User: Which surface of the target does this minibinder cover? The target is a transcriptional regulator from Bacteroidota.

Target sequence: MKQRLTAKEEEVMNILWKNGDMFIRDIVAAMPEPRPNYNTVATQVKFLEEKGFVVRRPMANSYLYSVAVSERQYRGRTVGEMVSKYYGNSYSSLVSQFVEEEKMGLDELKALIAEIENNNKRNKGK

Starting binder: SRLRNQVEFLIDAAAVLDPEQADFYDDFYDDFIETIKKDPSDETIRKYKRAIIKRLIKILARRQ

Predicted structure:
Amino acid sequence: MKQRLTAKEEEVMNILWKNGDMFIRDIVAAMPEPRPNYNTVATQVKFLEEKGFVVRRPMANSYLYSVAVSERQYRGRTVGEMVSKYYGNSYSSLVSQFVEEEKMGLDELKALIAEIENNNKRNKGK
Amino acid sequence: SRLRNQVEFLIDAAAVLDPEQADFYDDFYDDFIETIKKDPSDETIRKYKRAIIKRLIKILARRQ
Repeated sequence: MKQRLTAKEEEVMNILWKNGDMFIRDIVAAMPEPRPNYNTVATQVKFLEEKGFVVRRPMANSYLYSVAVSERQYRGRTVGEMVSKYYGNSYSSLVSQFVEEEKMGLDELKALIAEIENNNKRNKGK
Repeated sequence: SRLRNQVEFLIDAAAVLDPEQADFYDDFYDDFIETIKKDPSDETIRKYKRAIIKRLIKILARRQ
């Protein structure tokens, strides 16, 4: 799914990711003052349901909402889109660009490589 | 800030590439956020940026 969330939609998802399954009244109660009215939040939840980010089930003469896309899944999709768009779908290219930007020196990188080689020796000995 | 956003992006990239260590990346993120609340200097943020870059290099080296 390549849909991006609006700031209002992200606020609702952050509440659900933090608190678990909620009725809309619970989502409203979790929002900072001044709290939006119920129908404003219900509209955002409807958009999230249409985008596939939440699902609902009947409960207590209302609907209980659950996330269908975890915070980790959402962050992973966002990263993947950025790598595809700006780094030629290559994580090596992403890392190389930041190494260059930070001007990480050869001695620093050699120390890292030596550390990696030592860890590989210990892991193989297991 | 731009530097802060870059650190957050790199942490997320590490979590994508190394999902078995998800708790480590969550802890790294929490530590980063708590530290920059006290000291939001570019120097402090760049320390975390370099640390997560090194972690990404380790991840990619294991996958070849």

Expert: It covers a mostly helical surface. Val79, Met82, Tyr91, Leu94, Val95, Phe98, Met104, Leu112 and Ile116 form a hydrophobic stretch, flanked by Arg72 and Arg75 on one side and Glu101, Glu102 and Glu108 on the other. The binder has three helices and 64 residues, so every higher residue number here is the target's. All structures and binding outcomes are computed from modelled interfaces, not measured.

User: Take arginine in place of Tyr29, which has no steady contact, and leucine in place of Lys58, which touches Leu112 and Ile116 and pairs with Glu115. How does that mutant fare?

Expert: It comes out ahead of the start in the prediction and becomes the incumbent. Leu58 keeps only Ile116, and Arg29 lies against Arg75 despite their like charges. Asp23 gains a salt bridge to Arg72, while Asp12 loses one to Arg75. These contacts don't clearly explain the gain.

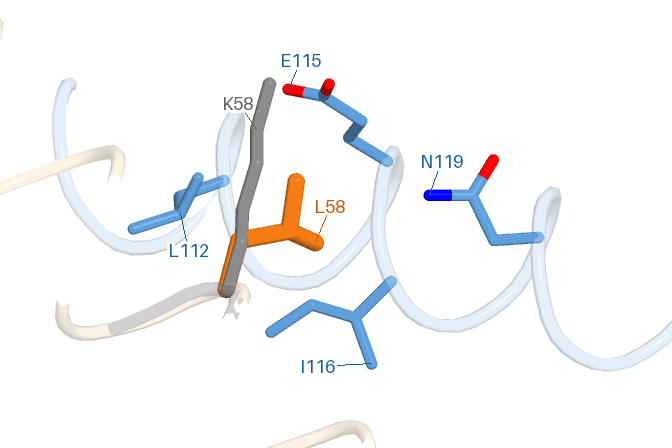
Leucine in place of Lys58 near Leu112, Glu115 and Ile116, with the old side chain gray, the new one orange and the target's residues blue. Throughout, dashed lines are the polar contacts of just the one model drawn; the description keeps to bonds found in a majority of the models.

User: What about proline in place of Asp12, which rests on Arg75 and Val79, and lysine in place of Arg46, which pairs with Glu102?

Expert: Predicted binding is weaker. Pro12 keeps both contacts, but Lys46 lets go of Glu102. That loss, or proline straining the first helix, may outweigh a new salt bridge from Arg29 to Glu71.

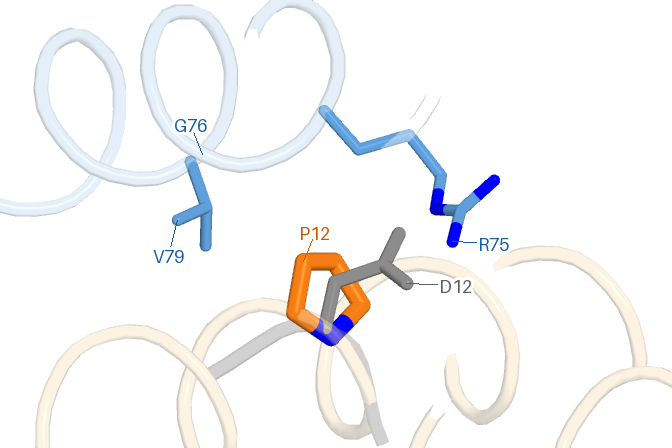
Proline in place of Asp12, beside Arg75 and Val79.

User: Phe9 contacts Val79, Met82, Tyr87, Leu94 and Phe98; Leu10 meets Phe98, Leu56 meets Val95 and Ala61 meets Ile116. Suppose tyrosine goes in place of Phe9, phenylalanine in place of Leu56, and glutamate in place of both Leu10 and Ala61?

Expert: The calculation strongly disfavors this and finds no reliable binding position. Putting a hydroxyl and negative charges against hydrophobic surface is probably costly.

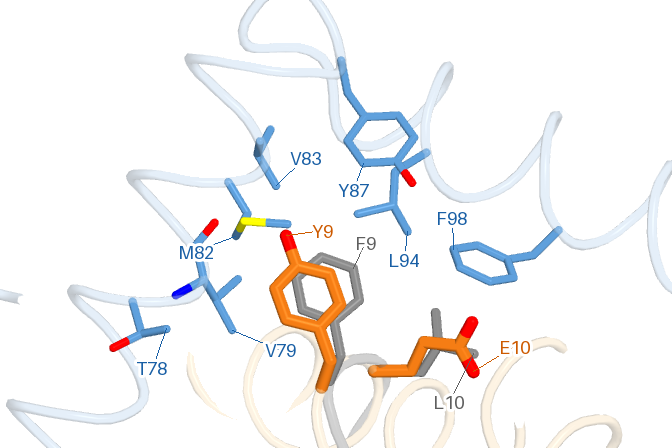
Tyrosine in place of Phe9 and glutamate in place of Leu10, overlaid on the earlier pose near Val79, Met82 and Phe98.

User: Try isoleucine in place of Val16, tyrosine in place of Ile45, leucine in place of Ile53 and glutamate in place of Lys54. Val16 touches Gly76, and Ile45 has no steady partner. Ile53 meets Phe98, Glu102 and Met104, while Lys54 lies on Met104 and Leu112 and pairs with Glu108.

Expert: This mutant is far inferior by the score, and its placement is uncertain. Glu54 could repel Glu108, though the other changes may contribute.

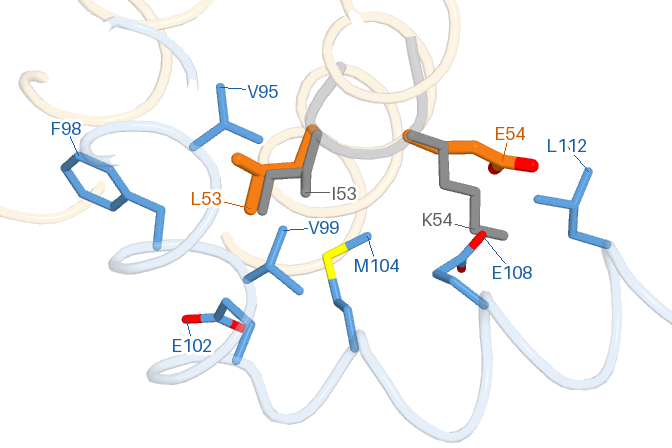
Leucine in place of Ile53 and glutamate in place of Lys54, near Phe98, Met104 and Glu108.

User: Arg46, Lys49 and Arg50 all pair with Glu102. Lys49 also reaches Phe98 and Glu101, and Leu60 covers Tyr91 and Val95. What of glycine in place of Arg46, arginine in place of Lys49, valine in place of Arg50 and glutamate in place of Leu60?

Expert: It falls far behind in the prediction, with no dependable pose. Stripping positive charge from beside Glu102 and putting an acid on hydrophobic surface are both plausible causes.

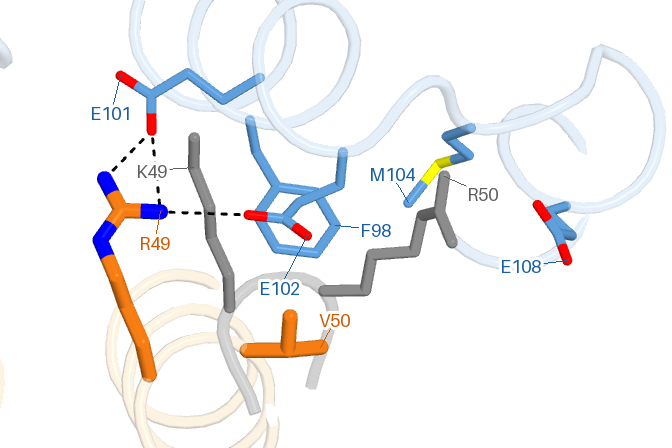
Arginine in place of Lys49 and valine in place of Arg50, near Glu101, Glu102 and Glu108.

User: And serine in place of Asp23, a partner of Arg72, with arginine in place of Ile57, which sits on Leu112?

Expert: Predicted binding is much weaker, and the model cannot place the binder confidently. The pair likely sacrifices a salt bridge while forcing a charge among hydrophobic side chains.

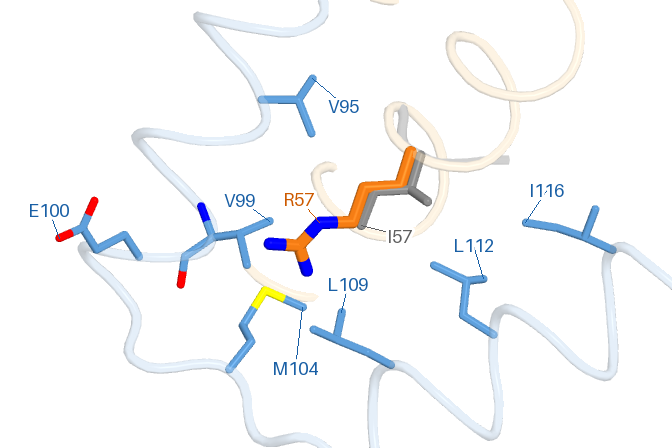
Arginine in place of Ile57, overlaid on the earlier pose near Val95, Leu109 and Leu112.

User: Consider leucine in place of Ala13, and lysine in place of Arg29, Leu58 and Arg62. The first three touch Tyr91, Arg75 and Ile116 respectively; Arg62 has no steady contact.

Expert: By the score, it is greatly inferior. Lys58 recovers Leu112 and Glu115, and Lys29 stays near Arg75 without packing against it. Leu13 extends to Val79 and Leu94, while Phe9 loses Tyr87 and Phe98, so the larger residue may crowd its neighbor.

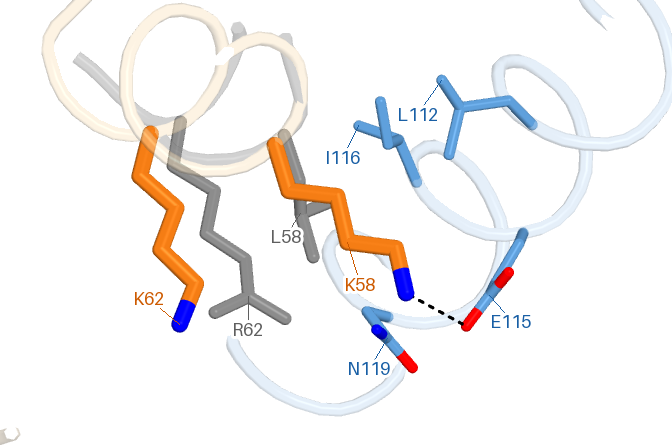
Lysine in place of Leu58 and Arg62, near Leu112, Glu115 and Ile116.

User: How about methionine in place of Leu17, tryptophan in place of Ala22, and isoleucine in place of Lys54 and Ala61? Leu17 touches Tyr91, Ala22 touches Arg72, Lys54 meets Met104, Glu108 and Leu112, and Ala61 meets Ile116.

Expert: The prediction is about level, so the incumbent stays. Met17 keeps Tyr91, Trp22 spans Arg72 and Arg75, Ile54 trades Glu108 for Ile116, and Ile61 has no steady partner. Gains and losses may cancel, but the salt bridge at 54 looks dispensable.

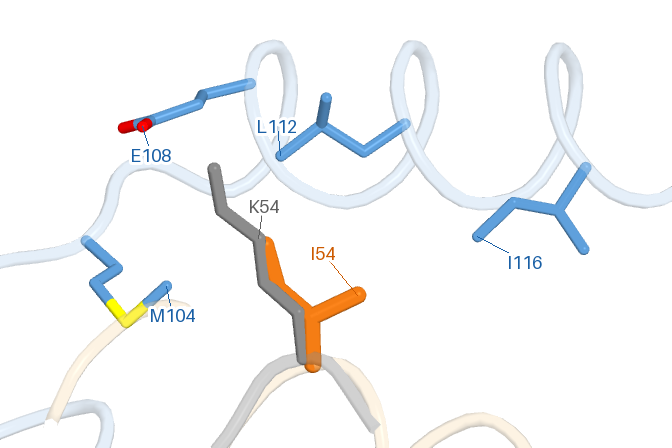
Isoleucine in place of Lys54, near Met104, Glu108, Leu112 and Ile116.

User: What happens with phenylalanine in place of Leu17, on Tyr91, and isoleucine in place of Arg50, which bonds to both the side chain and backbone of Glu102?

Expert: The calculation disfavors it heavily. Phe17 still meets Tyr91, but Ala13 no longer does, and Ile50 only grazes Glu102, Met104 and Glu108. Losing arginine's charge and hydrogen bond is a likely cause, though Phe17 may share the blame.

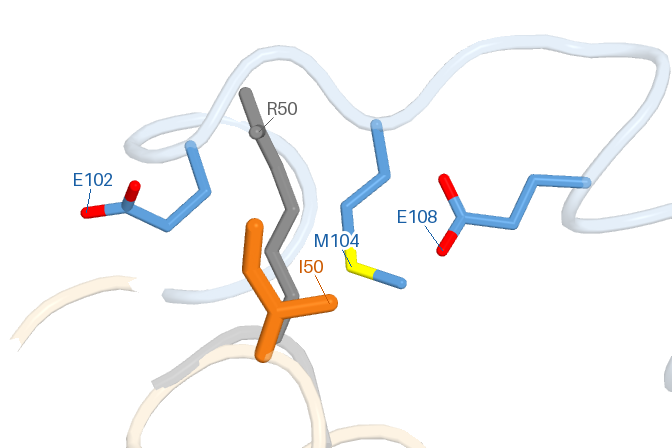
Isoleucine in place of Arg50, near Glu102, Met104 and Glu108.

User: Now take tryptophan in place of Asp23, which pairs with Arg72, and tyrosine in place of Ile53, which lies against Phe98, Glu102 and Met104.

Expert: That mutant comes out far behind, with no trustworthy predicted pose. Tyrosine may be too bulky for this spot, and tryptophan cannot replace the salt bridge.

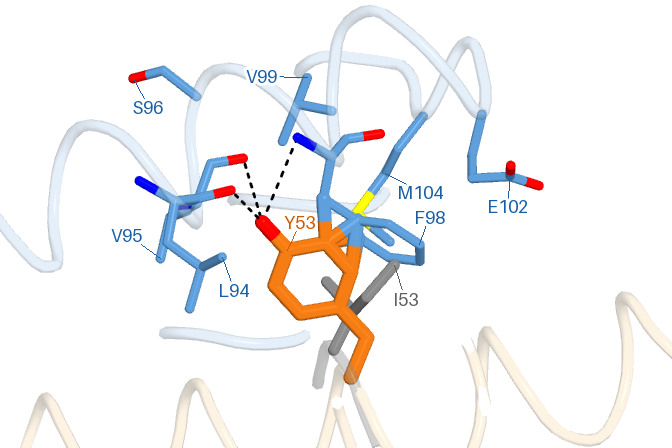
Tyrosine in place of Ile53, near Phe98, Glu102 and Met104.

User: Suppose histidine goes in place of Gln6, tryptophan in place of Asp23, tyrosine in place of Arg29 and lysine in place of Arg46. The old residues contact Phe98, Arg72, Arg75 and Glu102, in that order.

Expert: It is inferior by the score. His6 keeps Phe98, but Trp23 and Tyr29 find no steady partner and Lys46 only brushes Glu102. The lost salt bridges probably matter, even though Asp12 regains Arg75. Trp23 is compatible with a pose here, which points toward Tyr53 as the previous mutant's larger problem.

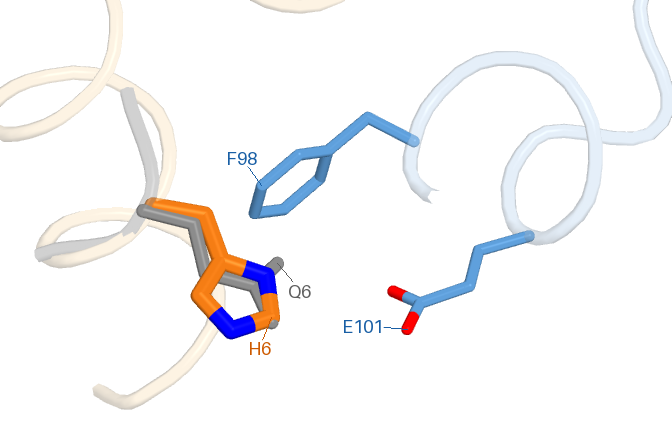
Histidine in place of Gln6, near Phe98 and Glu101.

User: What about leucine in place of Phe9, isoleucine in place of Ala15, alanine in place of Lys54 and glutamine in place of Arg55? Phe9 fills the patch around Val79, Met82 and Phe98, and Lys54 meets Met104, Glu108 and Leu112. The others have no steady contact.

Expert: The calculation favors it, and this mutant becomes the incumbent with all four changes. Leu9 holds Val79, Met82 and Phe98 but gives up Tyr87 and Leu94. Ile15 reaches Arg72, Ala54 touches Leu112 and Gln55 meets Ile116. Glu8 and Asp12 gain salt bridges to Arg75, and Ile57 shifts from Leu112 to Leu109. Smaller side chains may let the helices settle better, but no single change can be credited.

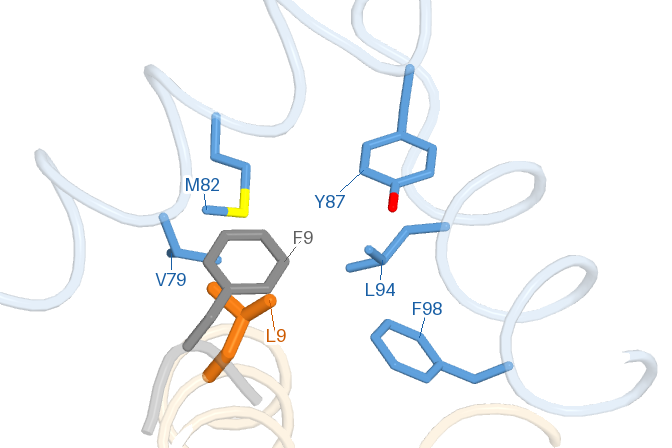
Leucine in place of Phe9, near Val79, Met82, Tyr87, Leu94 and Phe98.

User: Try phenylalanine in place of Leu17, tyrosine in place of Asp23, isoleucine in place of Asp26 and valine in place of Ile57. Leu17 touches Tyr91, both aspartates pair with Arg72, and Ile57 meets Val95 and Leu109.

Expert: Predicted binding is far weaker. Phe17 keeps Tyr91, but Tyr23 and Ile26 make no steady contact, and the shorter Val57 hardly reaches its neighbors. Lost charge pairing and looser packing could both contribute.

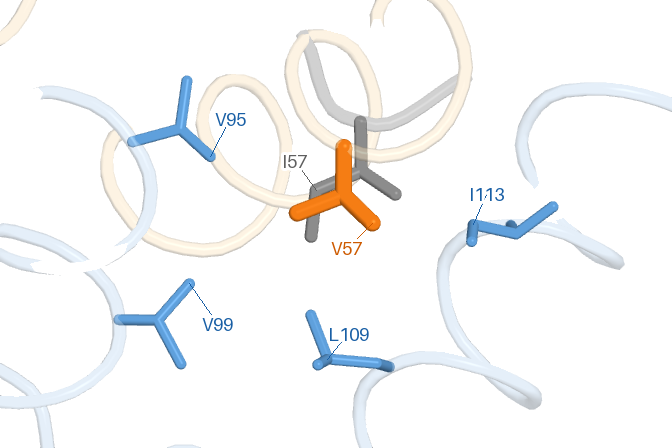
Valine in place of Ile57, near Val95, Val99, Leu109 and Ile113.

User: Leu9 sits on Val79, Met82 and Phe98, Asp12 pairs with Arg75, and Arg46 and Lys49 pair with Glu102. What of glutamate in place of Leu9, leucine in place of Asp12, serine in place of Arg46 and valine in place of Lys49?

Expert: It is strongly disfavored by the calculation, and no convincing pose emerges. The changes probably mismatch the surface, offering charge to a hydrophobic patch and neutral residues to charged ones.

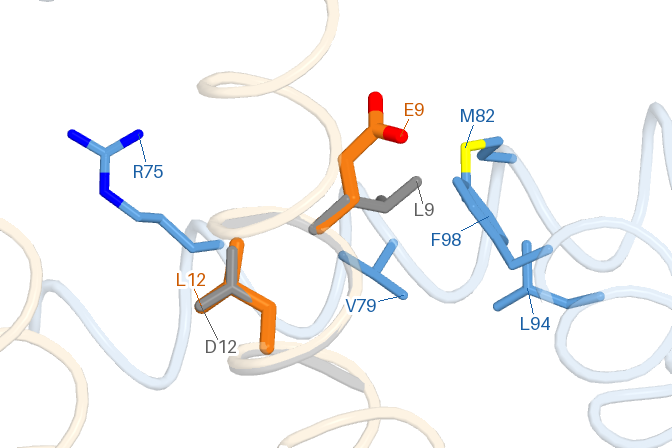
Leucine in place of Asp12 and glutamate in place of Leu9, near Arg75, Val79 and Phe98.

User: And arginine in place of Ala13, leucine in place of Asp26 and Ala51, and methionine in place of Gln55? Ala13 touches Tyr91, Asp26 pairs with Arg72, Ala51 skims Ile116 and Gln55 rests on it.

Expert: The prediction puts it far behind and leaves its position unresolved. Arginine may not fit at 13, where leucine also seemed to crowd, and Leu26 cannot pair with Arg72.

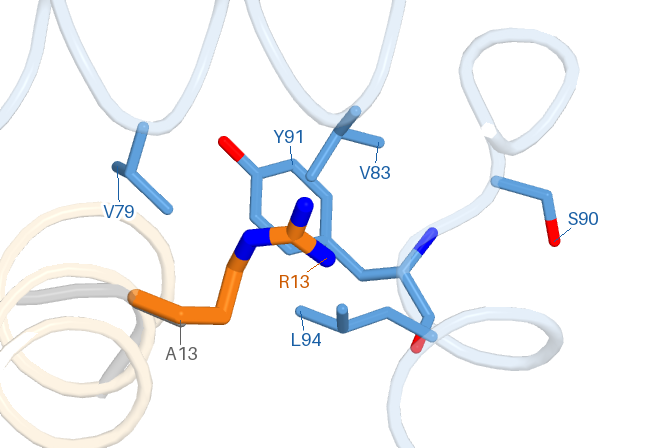
Arginine in place of Ala13, overlaid on the earlier pose near Val79, Tyr91 and Leu94.

User: Take phenylalanine in place of Leu17, proline in place of Lys49, serine in place of Ala54 and methionine in place of Leu60. Leu17 and Leu60 share Tyr91, Lys49 meets Phe98, Glu101 and Glu102, and Ala54 touches Leu112.

Expert: This is much inferior by the score, without a credible pose. Proline is a reasonable suspect, since it removes salt bridges and may kink the third helix.

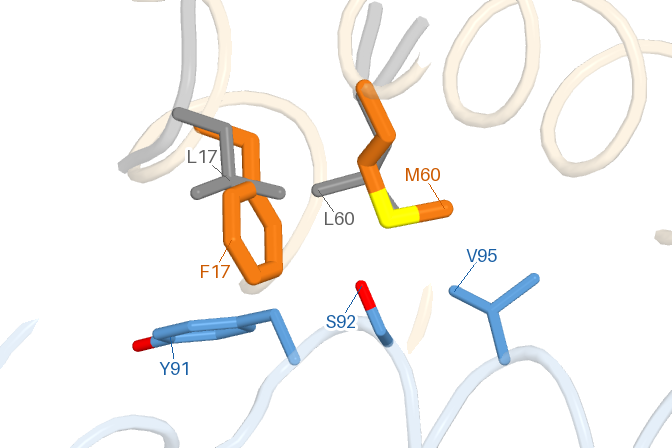
Methionine in place of Leu60 and phenylalanine in place of Leu17, overlaid on the earlier pose near Tyr91 and Val95.

User: What about leucine in place of Ala13 and Ile53, tyrosine in place of Arg29, and serine in place of Leu58? Ala13 touches Tyr91, Ile53 meets Phe98 and Met104, Arg29 lies on Arg75, and Leu58 on Ile116.

Expert: Predicted binding drops sharply, and the binder has no well-defined placement. Leu13 and Leu53 each appeared in an earlier heavily disfavored mutant, hinting at poor fit, though neither is tested alone.

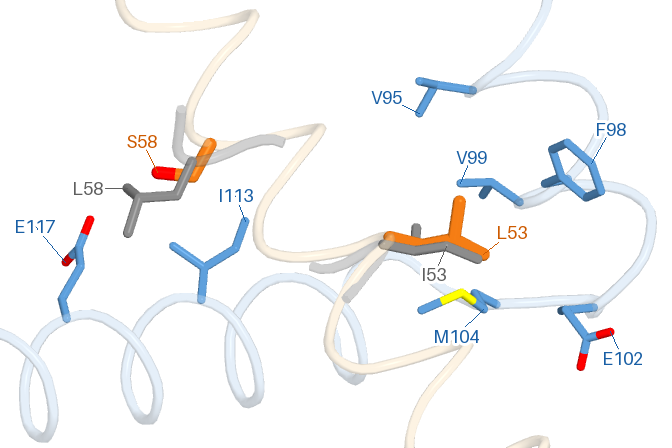
Leucine in place of Ile53 and serine in place of Leu58, near Phe98, Met104 and Ile113.

User: Which design is best overall, and what does this target want?

Expert: The incumbent, carrying Leu9, Ile15, Arg29, Ala54, Gln55 and Leu58, is far superior to the start by the score, with a confidently predicted interface.

Final binder: SRLRNQVELLIDAAIVLDPEQADFYDDFRDDFIETIKKDPSDETIRKYKRAIIAQLILILARRQ

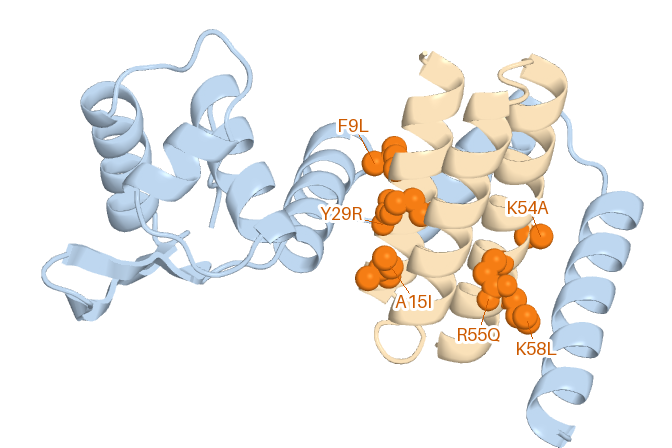
The final complex, with the target pale blue, the binder pale orange and side chains that differ from the start as orange spheres.

Because changes come in groups, the preferences at individual positions are inferences. The predictions favor a hydrophobic center built from moderately sized side chains: leucine at 9 and 10 against Phe98, leucine at 17, 56 and 60 over Tyr91 and Val95, isoleucine at 53 and 57, and leucine at 58 on Ile116. Small alanine suits 13, and 54 needs no charge.

At the edges, they favor complementary charges: Glu8 and Asp12 for Arg75, Asp23 and Asp26 for Arg72, and Arg46, Lys49 and Arg50 for the acidic patch around Glu102. They disfavor mutants that put charge into the hydrophobic center, add bulk at 13 or 53, place proline in the contacting helices, or strip the salt bridges to Arg72 and Glu102.